# Fitting a nanobody to a Rhizoctonia solani DRBM domain-containing protein

This site on a DRBM domain-containing protein from Rhizoctonia solani posed a mixed chemical problem. A binder had to cover a proline-bearing loop and neighbouring hydrophobic side chains while accommodating a glutamate, an arginine and exposed backbone groups. All structures and outcomes here were computed, not measured.

Target sequence: MTDSEFNRRPGGYRFPAFTSPAHTWSSVVQEWADRKRIHIDFRIYESGPPHALTFTAIPSINGVLHPEYQGVGSNVRVAKNQASERIGHSGHC

Starting nanobody, numbered sequentially along its chain: QVQLQESGGGLVQAGGSLRLSCAASGNIDVRNSMGWYRQAPGKEREFVAAILPGGSIDYADSVKGRFTISRDNAKNTVYLQMNSLKPEDTAVYYCASLYYGYWGQGTQVTVSS

The two are predicted to dock like this:
Amino acid sequence: MTDSEFNRRPGGYRFPAFTSPAHTWSSVVQEWADRKRIHIDFRIYESGPPHALTFTAIPSINGVLHPEYQGVGSNVRVAKNQASERIGHSGHC
Amino acid sequence: QVQLQESGGGLVQAGGSLRLSCAASGNIDVRNSMGWYRQAPGKEREFVAAILPGGSIDYADSVKGRFTISRDNAKNTVYLQMNSLKPEDTAVYYCASLYYGYWGQGTQVTVSS
Repeated sequence: MTDSEFNRRPGGYRFPAFTSPAHTWSSVVQEWADRKRIHIDFRIYESGPPHALTFTAIPSINGVLHPEYQGVGSNVRVAKNQASERIGHSGHC
Repeated sequence: QVQLQESGGGLVQAGGSLRLSCAASGNIDVRNSMGWYRQAPGKEREFVAAILPGGSIDYADSVKGRFTISRDNAKNTVYLQMNSLKPEDTAVYYCASLYYGYWGQGTQVTVSS
């Protein structure tokens, strides 16, 4: 678990209900971050053969890398969405 | 709006050459992993070529030595040079951003005997 200002937050943010295709963990976590003036970026790693690449997205929250919230997927969008879900379930938003 | 636009397809005789282009727009950066795939009627889409961020390139065995993938970063464009074309190369060719998981609409290549 990364020792960080984010991991010390008490949490309590209520995410909106996912009522449309536009509601993804990526979108709702980015909206939370915008409202709280928190910067989220992702460090992207790719591996595997060119015809079957795997992408890992490790979030950086206000400049602190958080491997415990990493996401994995067949492209960066899927990997970022999984990472965002882990951030959203962290209890620190 | 994210978009990949293929061009350069057409009808060509066996033994001929074509060069396909794939112009990327929006936030797609061709310096990331990019690829070409193709789909012939009644067949599954198959891998043709990929170019990775470090410049590593891979080809399907069926096109190795005949096809060359390249990119022009300044134009944000990926190319597929196809030489020594065979009738079995007839397919719709798709450009893909492997990084983002986006696909172009495809361009038809028809190789006649």

In the starting model, the binder's framework F47 lay against target H51, while CDR2 residues A50, L52 and D58 gathered around target P50. Binder L52 and L98 met target L53, and S33 in CDR1 hydrogen-bonded to target E46. In CDR3, Y99 rested on target I44, F55 and V76, and Y100 and Y102 engaged target R77.

## 1. Y99→G

Variant Y99→G had far lower predicted affinity than the starting design. Tyrosine had supplied both hydrophobic packing and a backbone-to-backbone hydrogen bond with target V76. Glycine gave no reliable pose, probably because the packing side chain was gone.

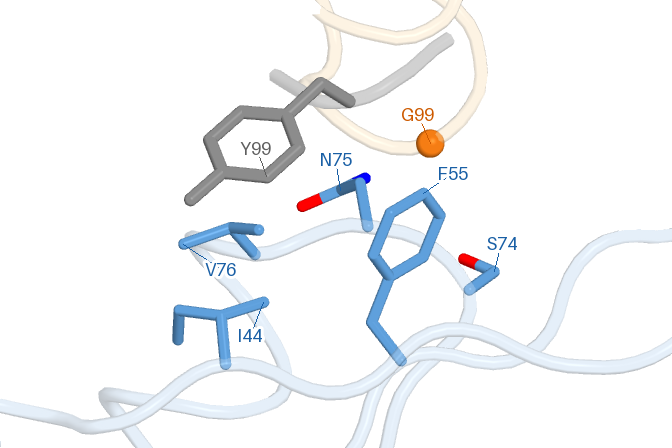
Y99→G overlaid on the earlier pose, with the old side chain gray, the new residue orange and target residues, including I44, F55 and V76, blue. Dashes in these pictures mark polar contacts in a single prediction; a bond that most other predictions lack is treated as absent in the text.

## 2. L52→F/L98→F

When L52→F/L98→F went into the binder, predicted affinity fell sharply. Both leucines had touched target L53, and the variant could not be placed with confidence. The larger rings may have crowded the target loop, but their effects were not separated.

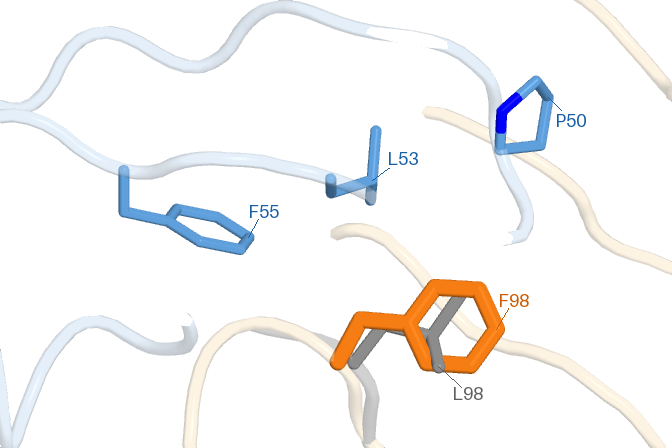
L98→F overlaid on the earlier pose, beside target P50, L53 and F55.

## 3. P53→K/Y100→L

P53→K/Y100→L was predicted to improve binding, and both changes were carried forward. Binder position 53, in CDR2, still only grazed target E46, and position 100 kept its backbone hydrogen bond to target R77. Lysine might complement the glutamate's charge, but the contacts did not explain the gain.

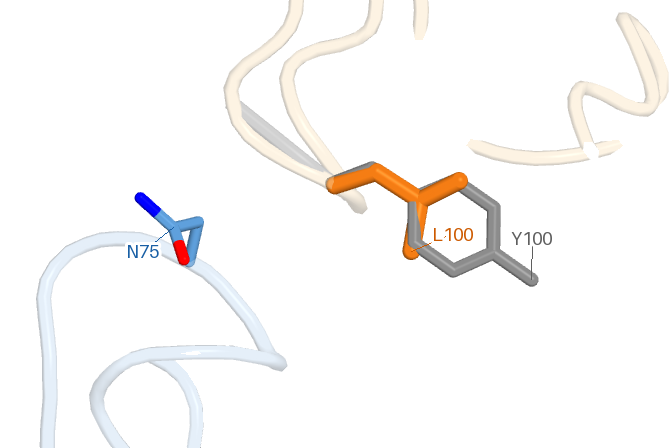
Y100→L beside target N75.

## 4. D58→W

Variant D58→W had predicted affinity similar to the best design so far and was not kept. Tryptophan lay against target P50 as aspartate had, while binder L52 lost its contacts with target P50 and L53. Any benefit from the broad ring may have been offset by that loss.

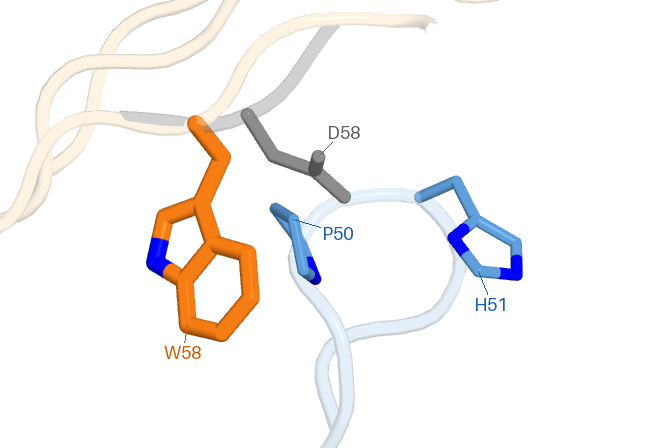
D58→W beside target P50 and H51.

## 5. S33→V/Y99→K

With S33→V/Y99→K in the binder, predicted affinity dropped steeply. No dependable pose emerged. Valine lacks a hydroxyl to bond with target E46, and lysine replaced the ring on target F55 and V76 with a charged chain, so either could have contributed.

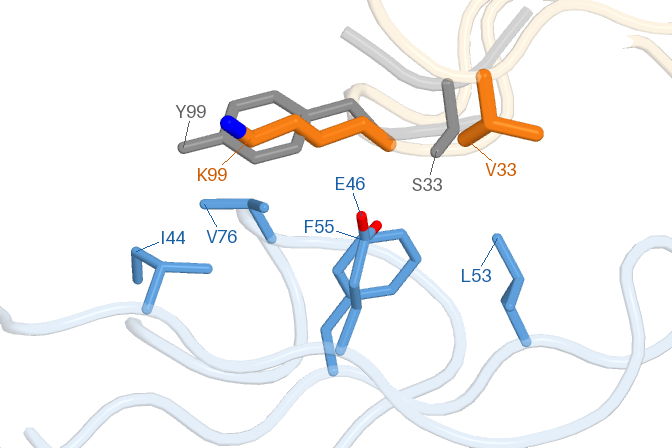
S33→V/Y99→K with target I44, E46, F55 and V76.

## 6. S33→K/Y99→Q

S33→K/Y99→Q was predicted to make binding far worse, and the binder's placement became uncertain. Lysine could in principle pair with target E46, but it is much longer than serine. Glutamine meanwhile offered less nonpolar surface than tyrosine for target F55 and V76.

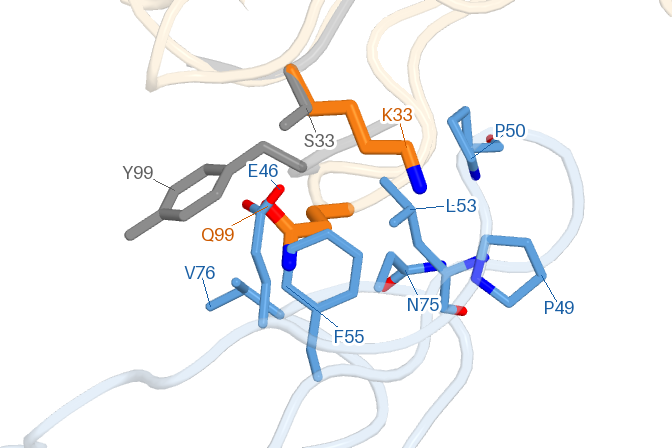
S33→K/Y99→Q overlaid on the earlier pose, near target E46, F55 and V76.

## 7. L98→F/Y99→H

Variant L98→F/Y99→H had far lower computed affinity than the best design so far. It enlarged the side chain on target L53 and shrank the one on target F55 and V76. Without a trustworthy pose, the contacts could not explain the loss.

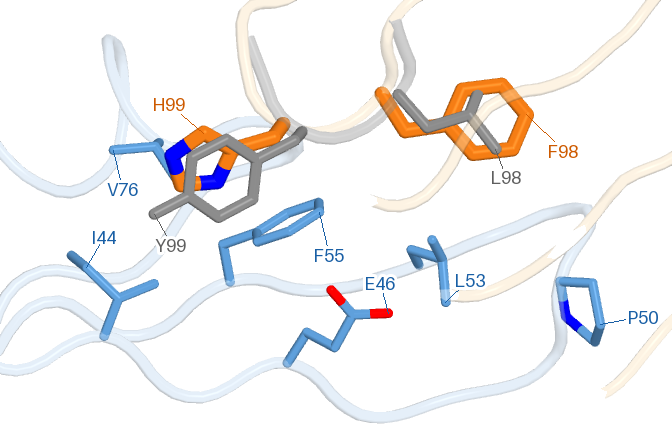
L98→F/Y99→H overlaid on the earlier pose, near target L53, F55 and V76.

## 8. L100→I

When L100→I was introduced, predicted affinity fell sharply. Leucine had bonded to target R77 through its backbone, and the isoleucine variant found no convincing placement. Isoleucine branches closer to the main chain, which may have disfavored the required CDR3 shape.

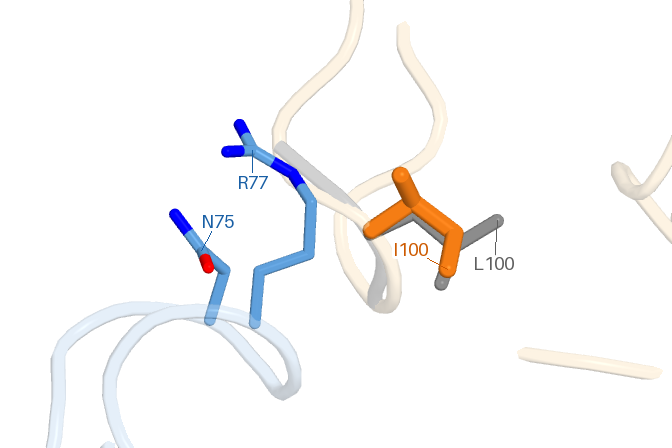
L100→I beside target N75 and R77.

## 9. Y99→R

Y99→R was predicted to weaken binding. Arginine kept the packing on target F55 and V76 and the backbone bond to V76, and binder F47 gained contact with target P50. Its long chain apparently replaced some of the ring's surface, but a charged group probably suited this hydrophobic patch less well.

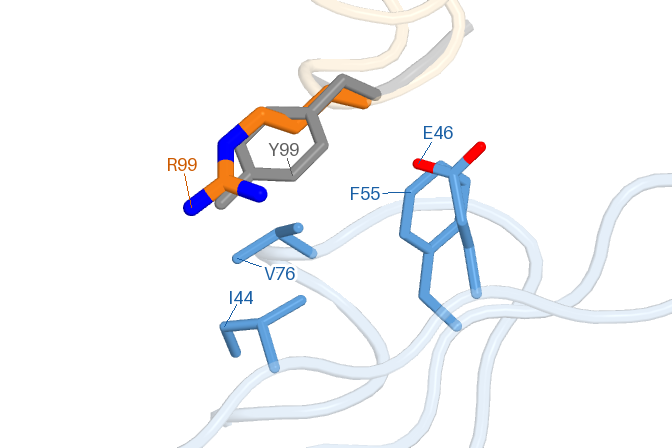
Y99→R with target I44, E46, F55 and V76.

## 10. L98→F

Variant L98→F had far lower predicted affinity than the best design so far. Leucine had rested on target L53, whereas phenylalanine yielded no reliable pose. This change alone was therefore enough for a large loss, and it may have contributed in designs 2 and 7.

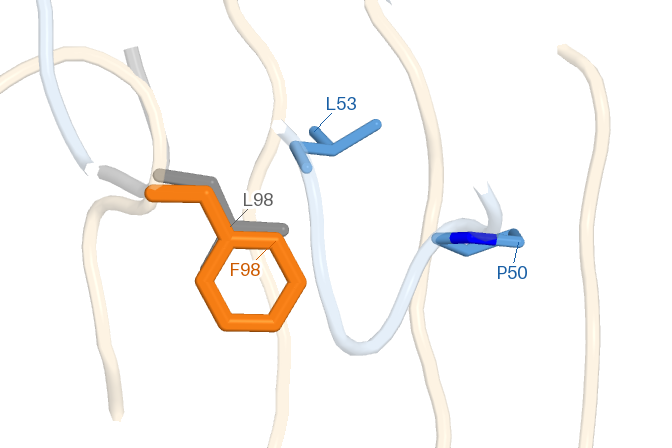
L98→F beside target P50 and L53.

## 11. S56→K/L98→Q

When S56→K/L98→Q went into the binder, predicted affinity rose, and both changes were kept. Glutamine preserved the contact with target L53 and added a hydrogen bond to the backbone of target P50. Position 56 in CDR2 had no consistent contact before or after. The new bond was thus the likelier explanation, although neither change was isolated.

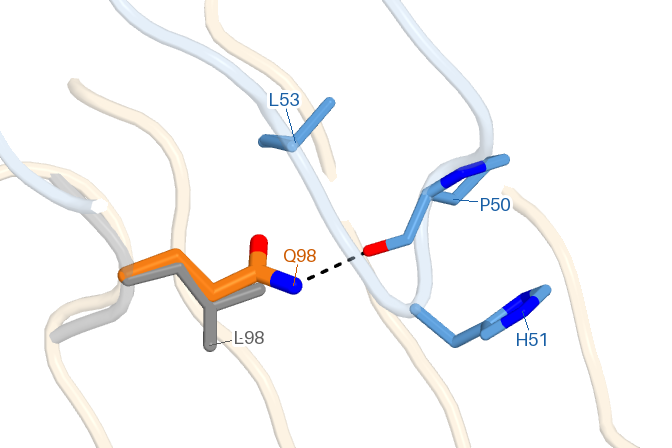
L98→Q beside target P50, H51 and L53.

## 12. D58→G

D58→G was predicted to strengthen binding and was carried forward. Glycine only brushed target P50, where aspartate had packed, but binder F47 and K56 now both lay against that proline. Removing the side chain may have let these neighbours close in, which bulky tryptophan had not done.

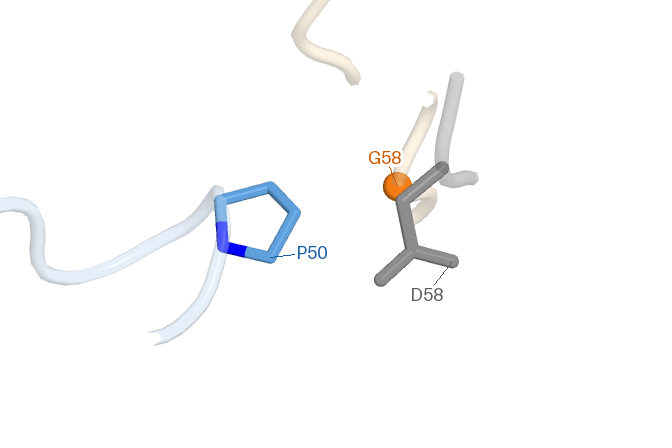
D58→G beside target P50.

## 13. S33→R/L52→G

Variant S33→R/L52→G had far lower modelled affinity than the best design so far. Arginine touched target L53 instead of hydrogen-bonding to target E46. Glycine gave up leucine's packing on target P50 and L53, and binder A50 and K56 also lost target P50. Uncovering the proline plausibly contributed, though either change could have driven the loss.

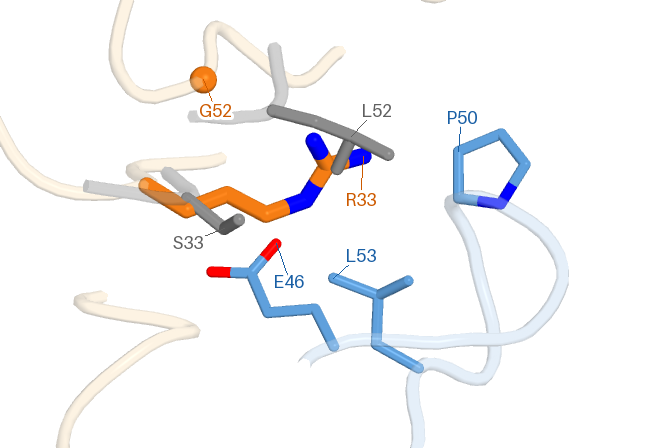
S33→R/L52→G with target E46, P50 and L53.

## 14. Y99→H

With Y99→H in the binder, predicted affinity fell. Histidine retained the packing and backbone bond with target V76 but lost target I44 and F55. The smaller, more polar ring apparently covered too little of the patch.

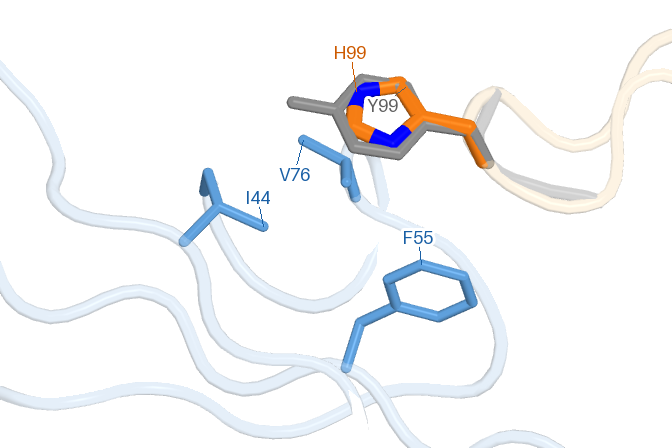
Y99→H beside target I44, F55 and V76.

## 15. Y99→V/G101→K

Y99→V/G101→K was predicted to make binding far worse, with no credible pose. Valine probably could not span target I44, F55 and V76. Binder G101 had only skimmed target N75 and R77, and lysine there might have strained CDR3 or repelled the arginine.

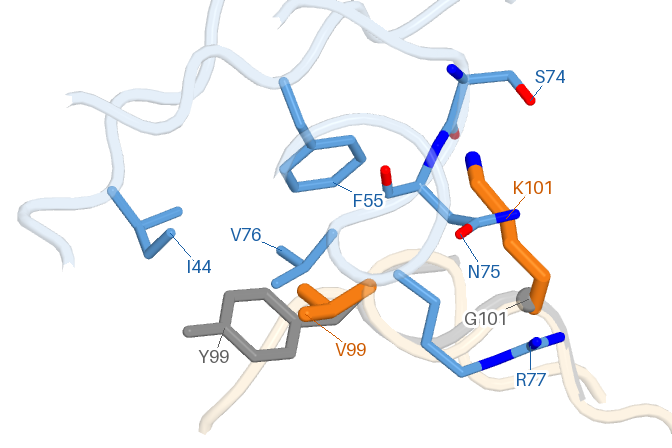
Y99→V/G101→K overlaid on the earlier pose, near target F55, N75, V76 and R77.

## 16. Q98→F

Variant Q98→F had far lower predicted affinity than the best design so far. Phenylalanine still touched target L53, but the hydrogen bond to target P50 disappeared and binder Y99 lost target I44. Since phenylalanine had also fared poorly against leucine, its bulk probably mattered as well as the missing bond.

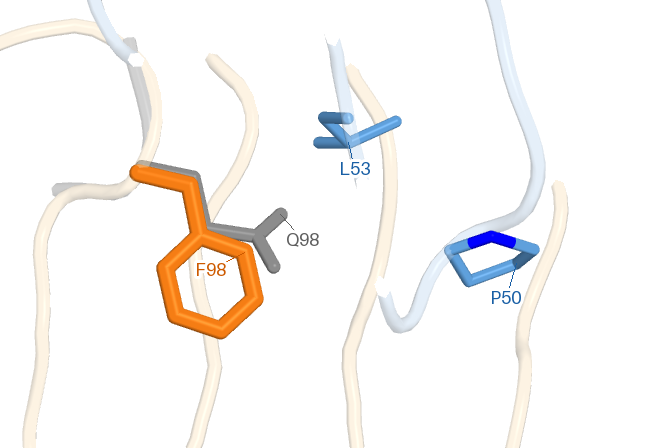
Q98→F beside target P50 and L53.

## 17. L100→F

When L100→F was introduced, computed affinity declined. The backbone hydrogen bond to target R77 persisted, so the contacts did not account for the difference. Side-chain shape may have acted indirectly, through the conformation of CDR3.

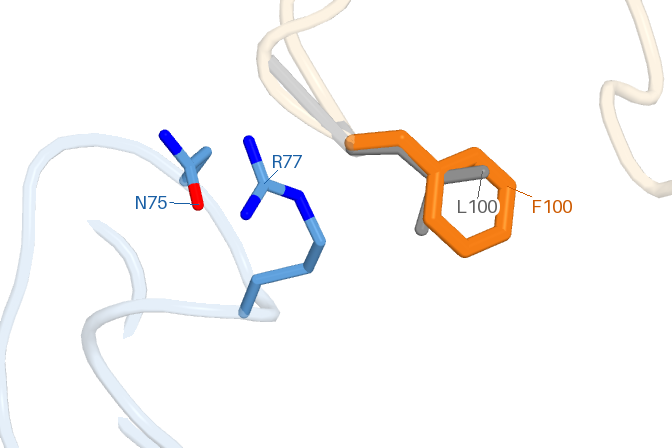
L100→F beside target N75 and R77.

## 18. Y99→E/Y102→F

Y99→E/Y102→F was predicted to weaken binding greatly. Glutamate kept the backbone bond and its contacts with target F55 and V76, but lost target I44 and brought a charge to a nonpolar surface. Phenylalanine at 102 no longer held steadily against target R77. Both changes may have contributed.

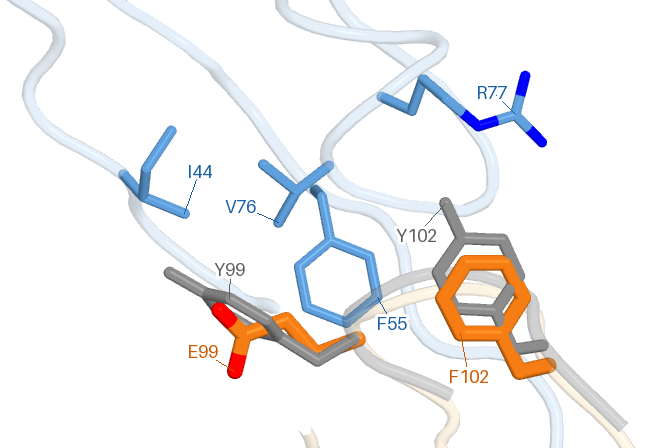
Y99→E/Y102→F with target I44, F55, V76 and R77.

## The final design and what this target wants

Design 12 was the best overall. It carried P53→K/S56→K/D58→G/L98→Q/Y100→L, had a confidently modelled interface and was predicted to bind far better than the start.

Final sequence: QVQLQESGGGLVQAGGSLRLSCAASGNIDVRNSMGWYRQAPGKEREFVAAILKGGKIGYADSVKGRFTISRDNAKNTVYLQMNSLKPEDTAVYYCASQYLGYWGQGTQVTVSS

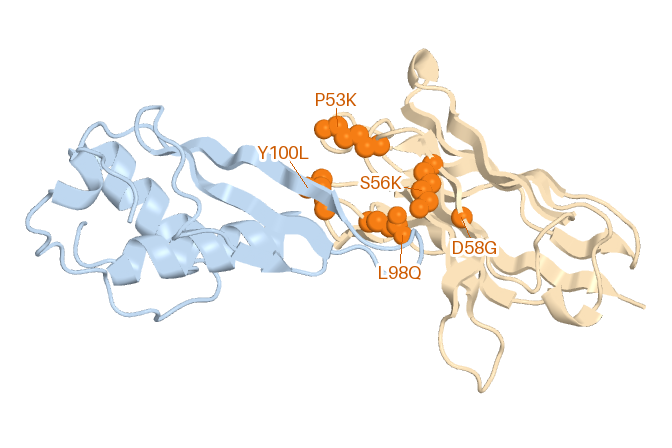
The whole final complex, with the target pale blue, the binder pale orange and side chains that differ from the start as orange spheres.

The predictions favored a large, uncharged aromatic at binder position 99, where tyrosine spanned target I44, F55 and V76 and outperformed glycine, histidine and arginine. At 98 they favored a side chain slimmer than phenylalanine, with the best design's glutamine both touching target L53 and bonding to the loop backbone. At 100, leucine was preferred to isoleucine or phenylalanine, although the contact with target R77 ran through the binder's backbone.

Around target P50, the favored arrangement combined binder F47, A50, L52 and K56 with glycine at 58. It also retained binder S33 bonded to target E46 and binder Y102 against target R77, though S33, L52 and Y102 were never changed alone. The predictions argued against uncovering the target proline, putting a bulky ring at 98, branching near the backbone at 100, and shrinking or charging the side chain at 99.